The binder in this study covers a mixed surface on RPC9, a subunit of DNA-directed RNA polymerase III from Candida glabrata. On one side, target helices present greasy and aromatic side chains among polar ones. On the other, a loop offers exposed backbone and leads into an acidic stretch.

Target sequence: MKVLETRDAFLSDYEVLQHLSKMERQYHWDDESIAEMSTKKRHMHRKRPYNNPALQRITRDVIDYLKMNKYDVAQEEEEDVKKMSPLCNLNDDKFTELVMRLNQYELFQAEKLQIVNQLPVQMVHLYAIVEECDTRFTQEQIDALLQLVAEYV

Starting minibinder, 89 residues: GKYKKILNFLKYLLNQLKIIQKKYPKKLTKLRKKLVKEMIQFLKNRIKIVKKFQKKKSKKYKKQFFLLFSGNPSNVIKYIYRFIKKVKK

The predicted pose of the binder on its target:
Amino acid sequence: MKVLETRDAFLSDYEVLQHLSKMERQYHWDDESIAEMSTKKRHMHRKRPYNNPALQRITRDVIDYLKMNKYDVAQEEEEDVKKMSPLCNLNDDKFTELVMRLNQYELFQAEKLQIVNQLPVQMVHLYAIVEECDTRFTQEQIDALLQLVAEYV
Amino acid sequence: GKYKKILNFLKYLLNQLKIIQKKYPKKLTKLRKKLVKEMIQFLKNRIKIVKKFQKKKSKKYKKQFFLLFSGNPSNVIKYIYRFIKKVKK
């Protein structure tokens, strides 16, 4: 039986965010395209937004959700304080580097995926992800893992 | 409603962690003491968030509230519950 690992069917939150953001740009659902719709330049050489309101809304909703900080939710009264997910601090190079460095630890694939998605910088967050963390890793390894993740937050 | 049930459960967990600090100090290693402090802070923050969403009453914020408490924060809450059960054995 040549059944492949199902891991290839799962995308990290960062990868989903990049894919959906690219799709928004390709379909001209980005803010610049929307702003151009409100001008009188409608008959010029601009590209038409893909007309799929349901997909557009779901795409925007998922992007907004992925960019939201789930642990420190922004209140409407704090205009100058942005409560963004640390995923927003990643790029392809940093994401690749983080994955490669996590591979140095004896972590299960599901745990690595959750670490990349969650970017835990507190012990309680890491312990919720990694099964039996205190018996599998020394305190020095736990501190190193938290510090490693902190470099990308 | 849903906010009241969630709020009562979070307060229950918070109280249980405080009981562990008072009644079961011998079961708390240095590492577990640090972990319990982080759990308490996490629960206090969650309670604050739930209270703010409870006041807003908007249907839009109800959807966001549901999304915020599924997945990762829910896993931390489940871990805290299991930790309390393990220590009290």

All the structures and binding outcomes here come from computation, not measurement. Each candidate is built on the best design so far, called the template, and compared with it. Substitutions always refer to the binder.

## Candidate 1: F42A/F53Y/L67F

Is F42A/F53Y/L67F affinity-enhancing, affinity-reducing or affinity-neutral?

Prediction: Affinity-reducing.

In the binder's helix 2, F42 rests against target Y71 and F53 against target V73. Neither replacement keeps its contact. In helix 3, F67 extends leucine's reach from target Y65 to M68 and K70, but the binder shifts and its R46 loses a hydrogen bond to the target's Y71 backbone. The looser hold on this loop may outweigh the gain.

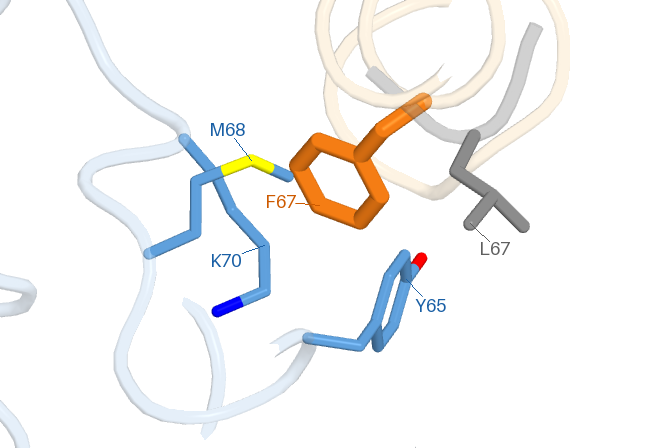
L67F beside target Y65, M68 and K70, with the old side chain gray, the new one orange and target residues blue. Here and below, any dashes link polar atoms that lie close in one sampled model; the description keeps to bonds found in a majority of the models.

## Candidate 2: K34R/L35R

Is the interaction with the target likely to be reinforced by K34R/L35R?

Prediction: No, likely badly undermined.

Both positions lie in helix 2, where K34 touches target M123 and L35 nestles among target M123, V124 and Y127. The variant cannot be placed reliably. Burying a charge in that greasy patch is a plausible cause, though L35R is not tested alone.

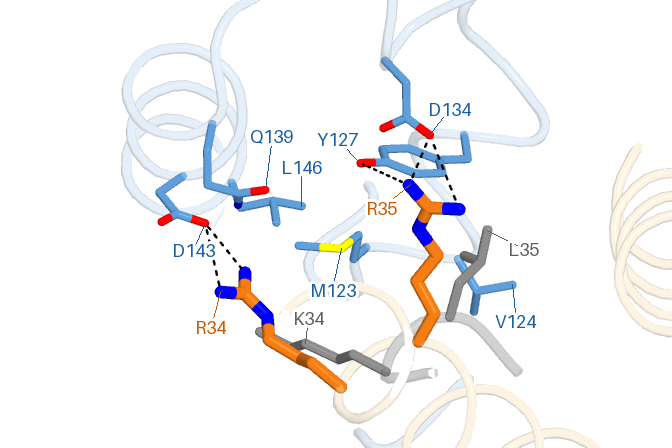
L35R and K34R near target M123, V124, Y127 and D134.

## Candidate 3: L68F

True or false: with L68F, the binder no longer binds as well as the template.

Prediction: True, it binds far less well.

L68, in helix 3, leans on target V73. Phenylalanine meets target K70 instead, the binder moves, and R46 loses its backbone hydrogen bond. The rigid ring probably needs more room than this spot allows.

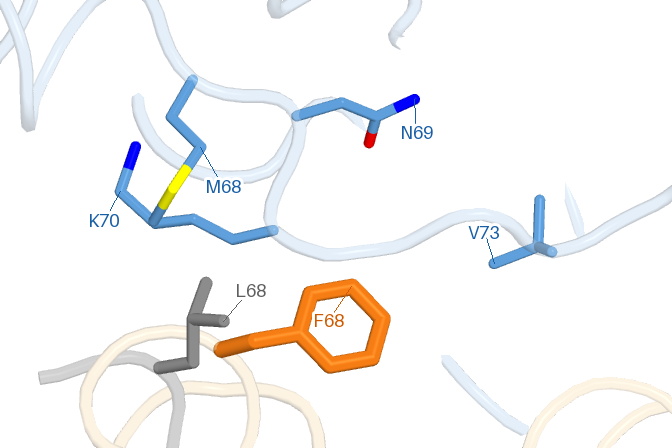
L68F with target M68, N69, K70 and V73.

## Candidate 4: L31S

Is the L31S variant an improvement over the template?

Prediction: No, it's a step backward.

From helix 2, L31 covers target M123, Y127 and D134. Serine forms hydrogen bonds with target Y127 and Q139, but gives up that packing, and the binder shifts. A small polar group seems a poor exchange for a larger side chain's coverage.

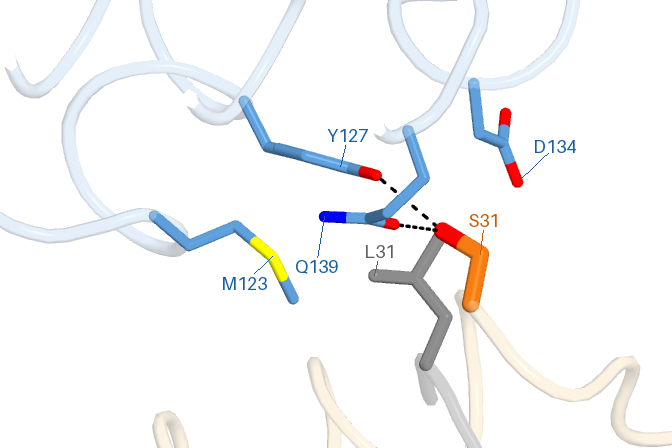
L31S with target M123, Y127, D134 and Q139.

## Candidate 5: K34S/L67Y

Does K34S/L67Y enhance affinity, reduce it or leave it unchanged?

Prediction: It reduces affinity.

Serine only grazes target M123, where lysine's long carbon chain lay. Y67 keeps target Y65 and adds M68, while the binder's F42 and R46 both let go of target Y71. Those losses may explain the decline, but either substitution could be responsible.

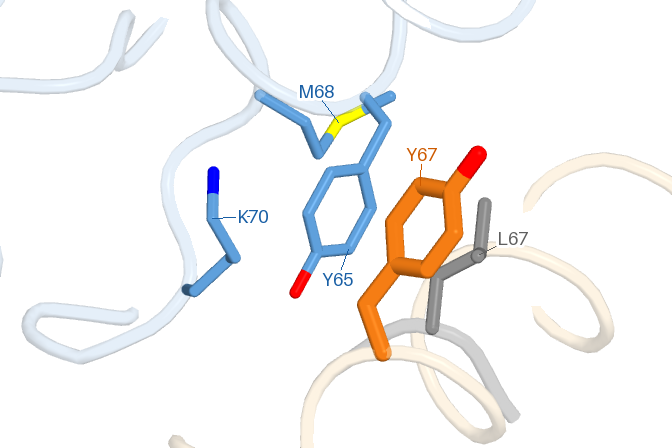
L67Y near target Y65, M68 and K70, with the old binder overlaid on the new pose.

## Candidate 6: E38Y/R46T

Is E38Y/R46T likely to reinforce the interaction?

Prediction: No, likely severely undermined.

These helix 2 residues both hydrogen-bond to the target's backbone, E38 at M123 and V124, and R46 at Y71. No dependable binding arrangement emerges without them. Backbone bonds demand precise geometry, which a bulky tyrosine and a short threonine are unlikely to reproduce.

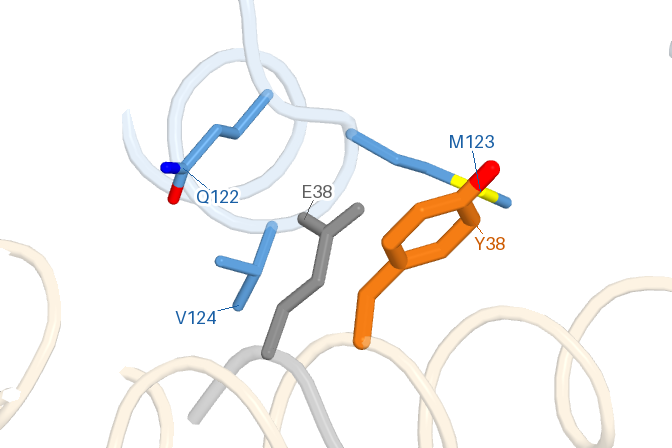
E38Y beside target Q122, M123 and V124.

## Candidate 7: L68A

True or false: L68A leaves the binder weaker than the template.

Prediction: False; it binds about as well.

Alanine keeps only a faint touch on target V73. Binder F42 loses target Y71, while binder L31 gains target Q139 and binder K52 bonds to the target's Q75 backbone. Position 68 apparently tolerates shrinking much better than an aromatic ring. With no gain, the template keeps leucine.

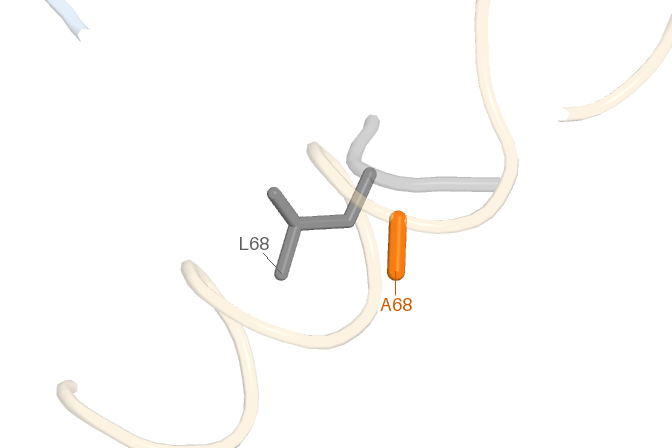
L68A with the old binder overlaid on the new pose and no target residue close enough to draw.

## Candidate 8: L35R/E38S/K63A

Does L35R/E38S/K63A improve on the template?

Prediction: No, it's a large step backward.

The binder's placement becomes uncertain. K63, in helix 3, has no lasting target contact to lose, so suspicion falls on the other substitutions. Arginine again brings charge to the greasy patch, and serine is probably too short for glutamate's bonds to the target's M123 and V124 backbone.

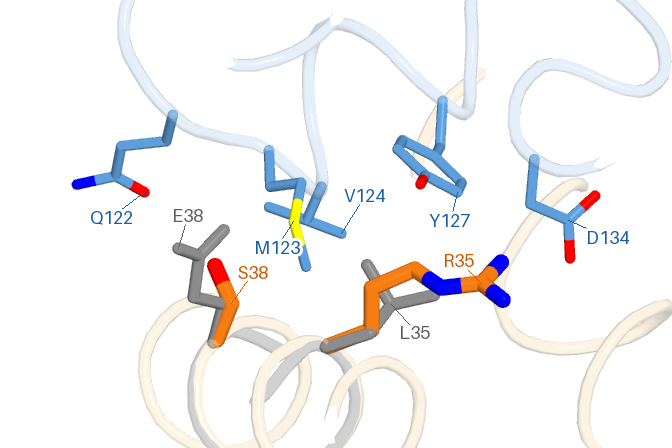
E38S and L35R near target M123, V124 and Y127, with the variant overlaid on the earlier design's pose.

## Candidate 9: E38V/R46M

Is E38V/R46M affinity-enhancing, affinity-reducing or affinity-neutral?

Prediction: Strongly affinity-reducing.

Valine and methionine are nonpolar, so neither can replace the hydrogen bonds that E38 and R46 make to the target's backbone. The complex has no trustworthy arrangement. Greasy side chains do not seem to compensate, though the cost cannot be divided between these positions.

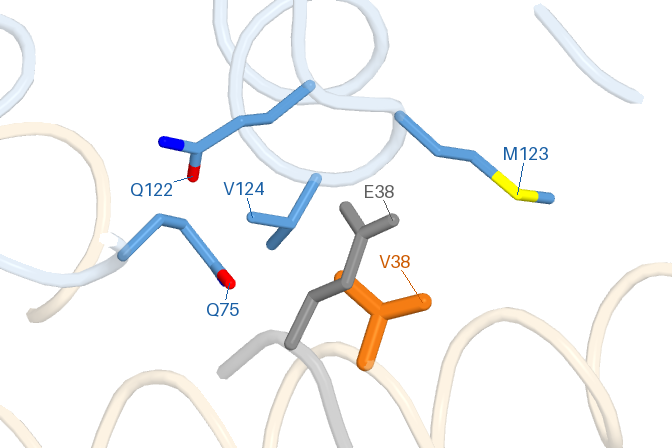
E38V with target Q122, M123 and V124.

## Candidate 10: I49R/L68N

Is the interaction likely to be reinforced by I49R/L68N?

Prediction: No, likely undermined.

I49, in helix 2, skims target Y71. Arginine only brushes target Q75 and E76, forming no salt bridge, and N68 abandons target V73. The binder shifts, breaking hydrogen bonds from its R46 to target Y71 and its N72 to target Q118. Since L68A is tolerated, reduced packing at 68 is unlikely to be the whole explanation.

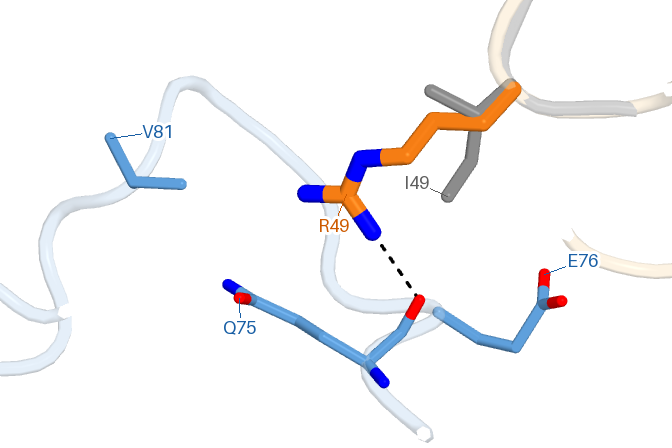
I49R near target Q75, E76 and V81, with the old binder overlaid on the new pose.

## Candidate 11: L35A/F42L/L68M

True or false: with L35A/F42L/L68M, the binder no longer matches the template's affinity.

Prediction: True, it binds less well.

A35 retains target Y127 but loses M123 and V124. L42 leaves target Y71, and the new methionine at 68 finds no stable partner. The binder moves, plausibly because packing thins at both the greasy patch and the loop.

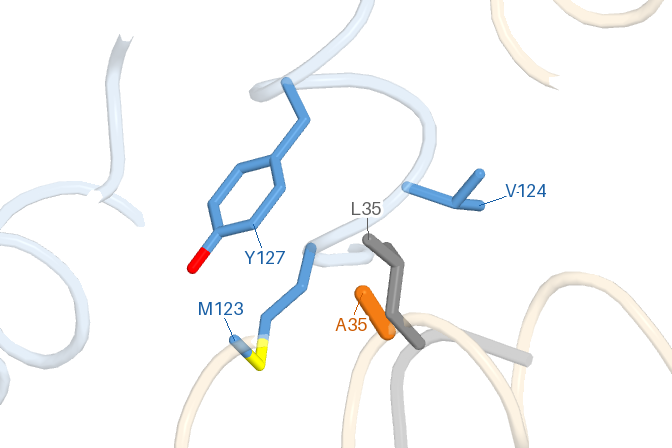
L35A with target M123, V124 and Y127.

## Candidate 12: N72P

Is the N72P variant an improvement over the template?

Prediction: Yes, an improvement.

N72, at the start of the binder's helix 4, hydrogen-bonds to target Y71 and Q118. Proline gives up those bonds but stays against both residues and adds target K70. Its ring often suits a helix's first turn, so rigidity and a snug fit may be worth more here than polar contacts. N72P joins the template.

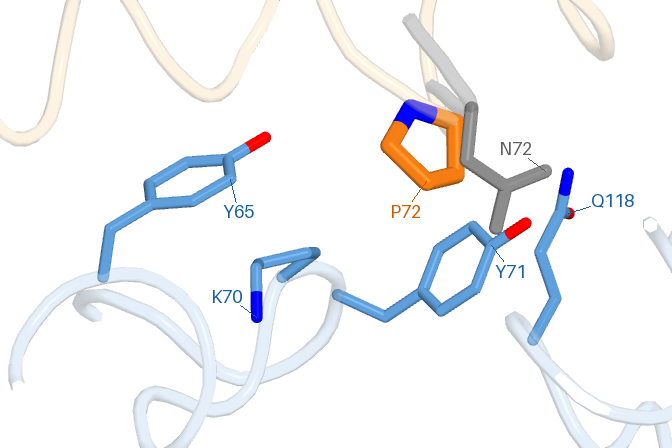
N72P among target Y65, K70, Y71 and Q118.

## Candidate 13: E38W/K52R

Does E38W/K52R enhance affinity, reduce it or leave it unchanged?

Prediction: It sharply reduces affinity.

How this variant would sit is unresolved. K52, in helix 2, touches target E77 in the current template, and arginine preserves its charge. E38W is the likelier culprit, since it puts a large ring where a carboxylate meets the target's backbone.

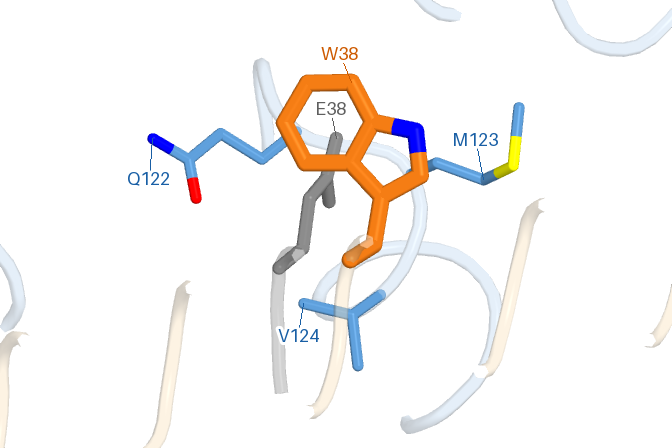
E38W against target Q122, M123 and V124.

## Candidate 14: L31M/L67R

Is L31M/L67R likely to reinforce the interaction?

Prediction: Yes, likely reinforced.

L31 now touches target M123 and Q139, and flexible methionine extends that to Y127 and I142. R67 preserves leucine's contacts with target Y65 and M68 while adding a hydrogen bond to the target's D61 backbone. Either extra reach could account for the gain. Both substitutions enter the template.

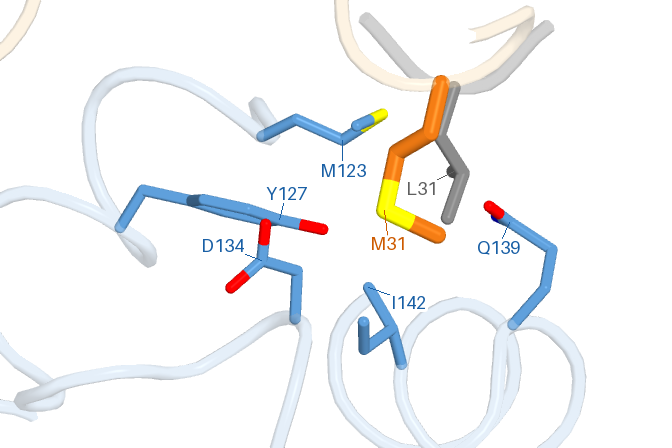
L31M among target M123, Y127, Q139 and I142.

## Candidate 15: M39Y/R67N

True or false: M39Y/R67N leaves the binder weaker than the template.

Prediction: True, much weaker.

The variant has no convincing position on the target. M39, in helix 2, only grazes target V124, and tyrosine might crowd that spot. Asparagine may also be too short to reproduce R67's packing and backbone bond. The two effects cannot be separated.

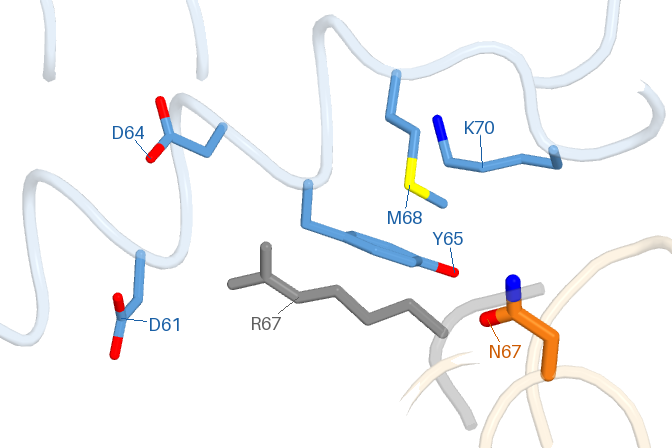
R67N near target D61, Y65 and M68, with the variant overlaid on the earlier design's pose.

## Candidate 16: P73N/N75Q/Y79F

Does P73N/N75Q/Y79F improve on the template?

Prediction: Yes, an improvement.

All three lie in helix 4. Where P73 simply rests on target K70 and Y71, asparagine hydrogen-bonds to their backbone. N75 hardly reaches target A128, whereas the longer glutamine bonds to target Q114 and Q118. F79 keeps tyrosine's contacts with target Y127 and A128.

The binder also shifts, bringing its K52, K60 and Q64 against target E76, E77 and D80, respectively. The new polar contacts plausibly help, though no single substitution can take the credit. The template adopts all three.

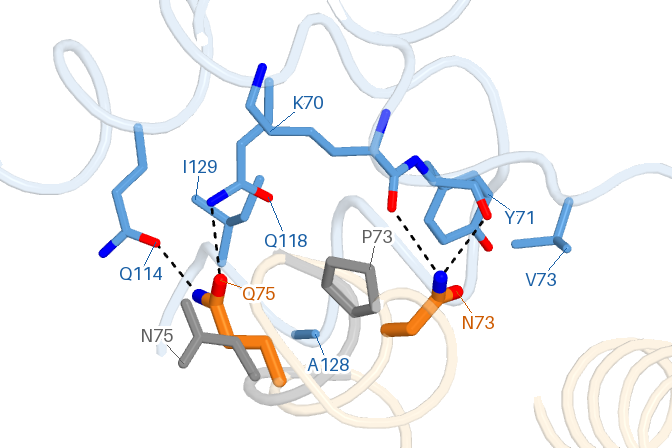
P73N and N75Q with target K70, Y71, Q114 and Q118.

## Candidate 17: K56M/N73W/V76L

Is K56M/N73W/V76L affinity-enhancing, affinity-reducing or affinity-neutral?

Prediction: Affinity-reducing.

Position 56, in helix 2, is marginal with either side chain. W73 keeps a bond to the target's K70 backbone but trades target Y71 for V73. In helix 4, L76 retains target H125 but loses valine's contact with V124. Binder K60 and Q64 also leave their acidic partners, suggesting that extra bulk disturbs the fit.

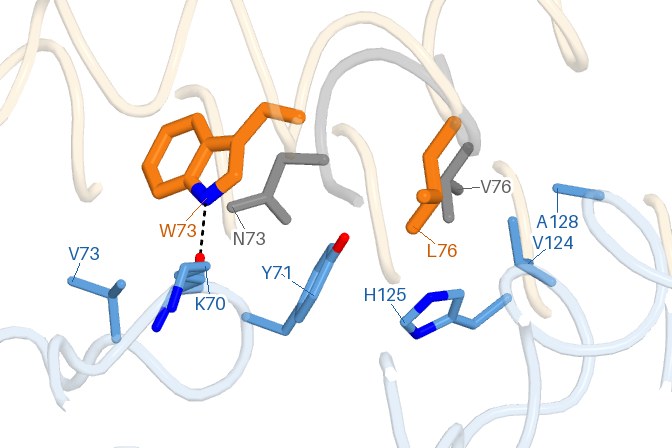
N73W and V76L near target K70, Y71, V73, V124 and H125.

## Candidate 18: M31H

Is the interaction likely to be reinforced by M31H?

Prediction: No, likely left as is.

In this template, M31 lies against target D134, Q139 and I142. Histidine concentrates on Q139, both touching it and hydrogen-bonding to it. Unlike serine earlier, it may be large enough to combine a polar contact with useful packing. The template keeps methionine.

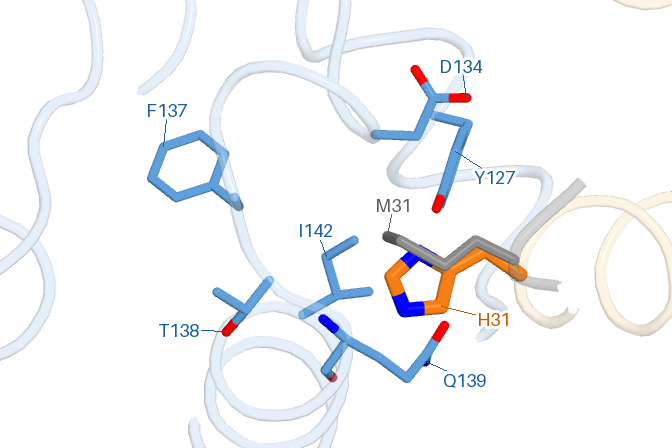
M31H near target D134, Q139 and I142.

## What this target wants

The best design carries L31M/L67R/N72P/P73N/N75Q/Y79F. It is predicted to bind far better than the starting binder, and its interface is modelled with confidence.

Final sequence: GKYKKILNFLKYLLNQLKIIQKKYPKKLTKMRKKLVKEMIQFLKNRIKIVKKFQKKKSKKYKKQFFRLFSGPNSQVIKFIYRFIKKVKK

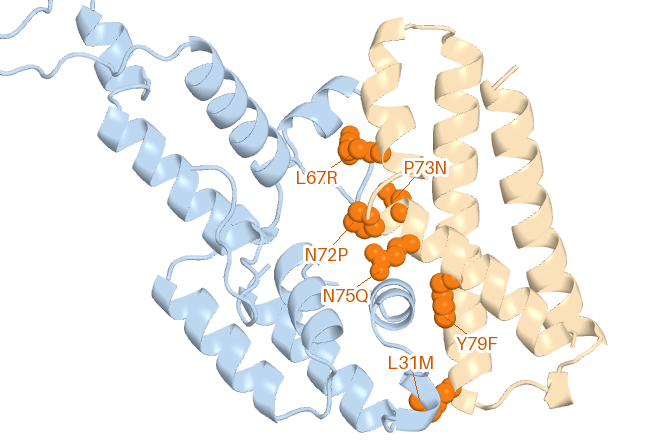
The final complex, with the target pale blue, the binder pale orange and side chains that differ from the start as orange spheres.

Around target M123, V124 and Y127, the predictions favor nonpolar cover from binder L35, V76 and F79, with K34's long chain alongside. Binder position 31 suits a sizeable side chain, either methionine or histidine, and nearby R32 forms a salt bridge with target D134.

Exposed target backbone calls for well-placed polar partners: binder E38 for M123 and V124, and binder R46 and N73 for the loop around Y71. Every candidate that replaces E38 fares far worse, although each carries another substitution too.

Against target Y71, the predictions favor binder F42 and a proline at 72, the only gain traced to a single substitution. Nearby, binder Q75 reaches target Q114 and Q118. The acidic stretch suits long basic side chains, with binder K52 pairing with target E76 and binder R67 ending up paired with target D80.

The predictions argue against serine at binder position 31 and phenylalanine at 68. With less certainty, because the substitutions come in groups, they also discourage charge at 35, shrinking 35 or 42, and giving up the backbone hydrogen bonds at 38 and 46.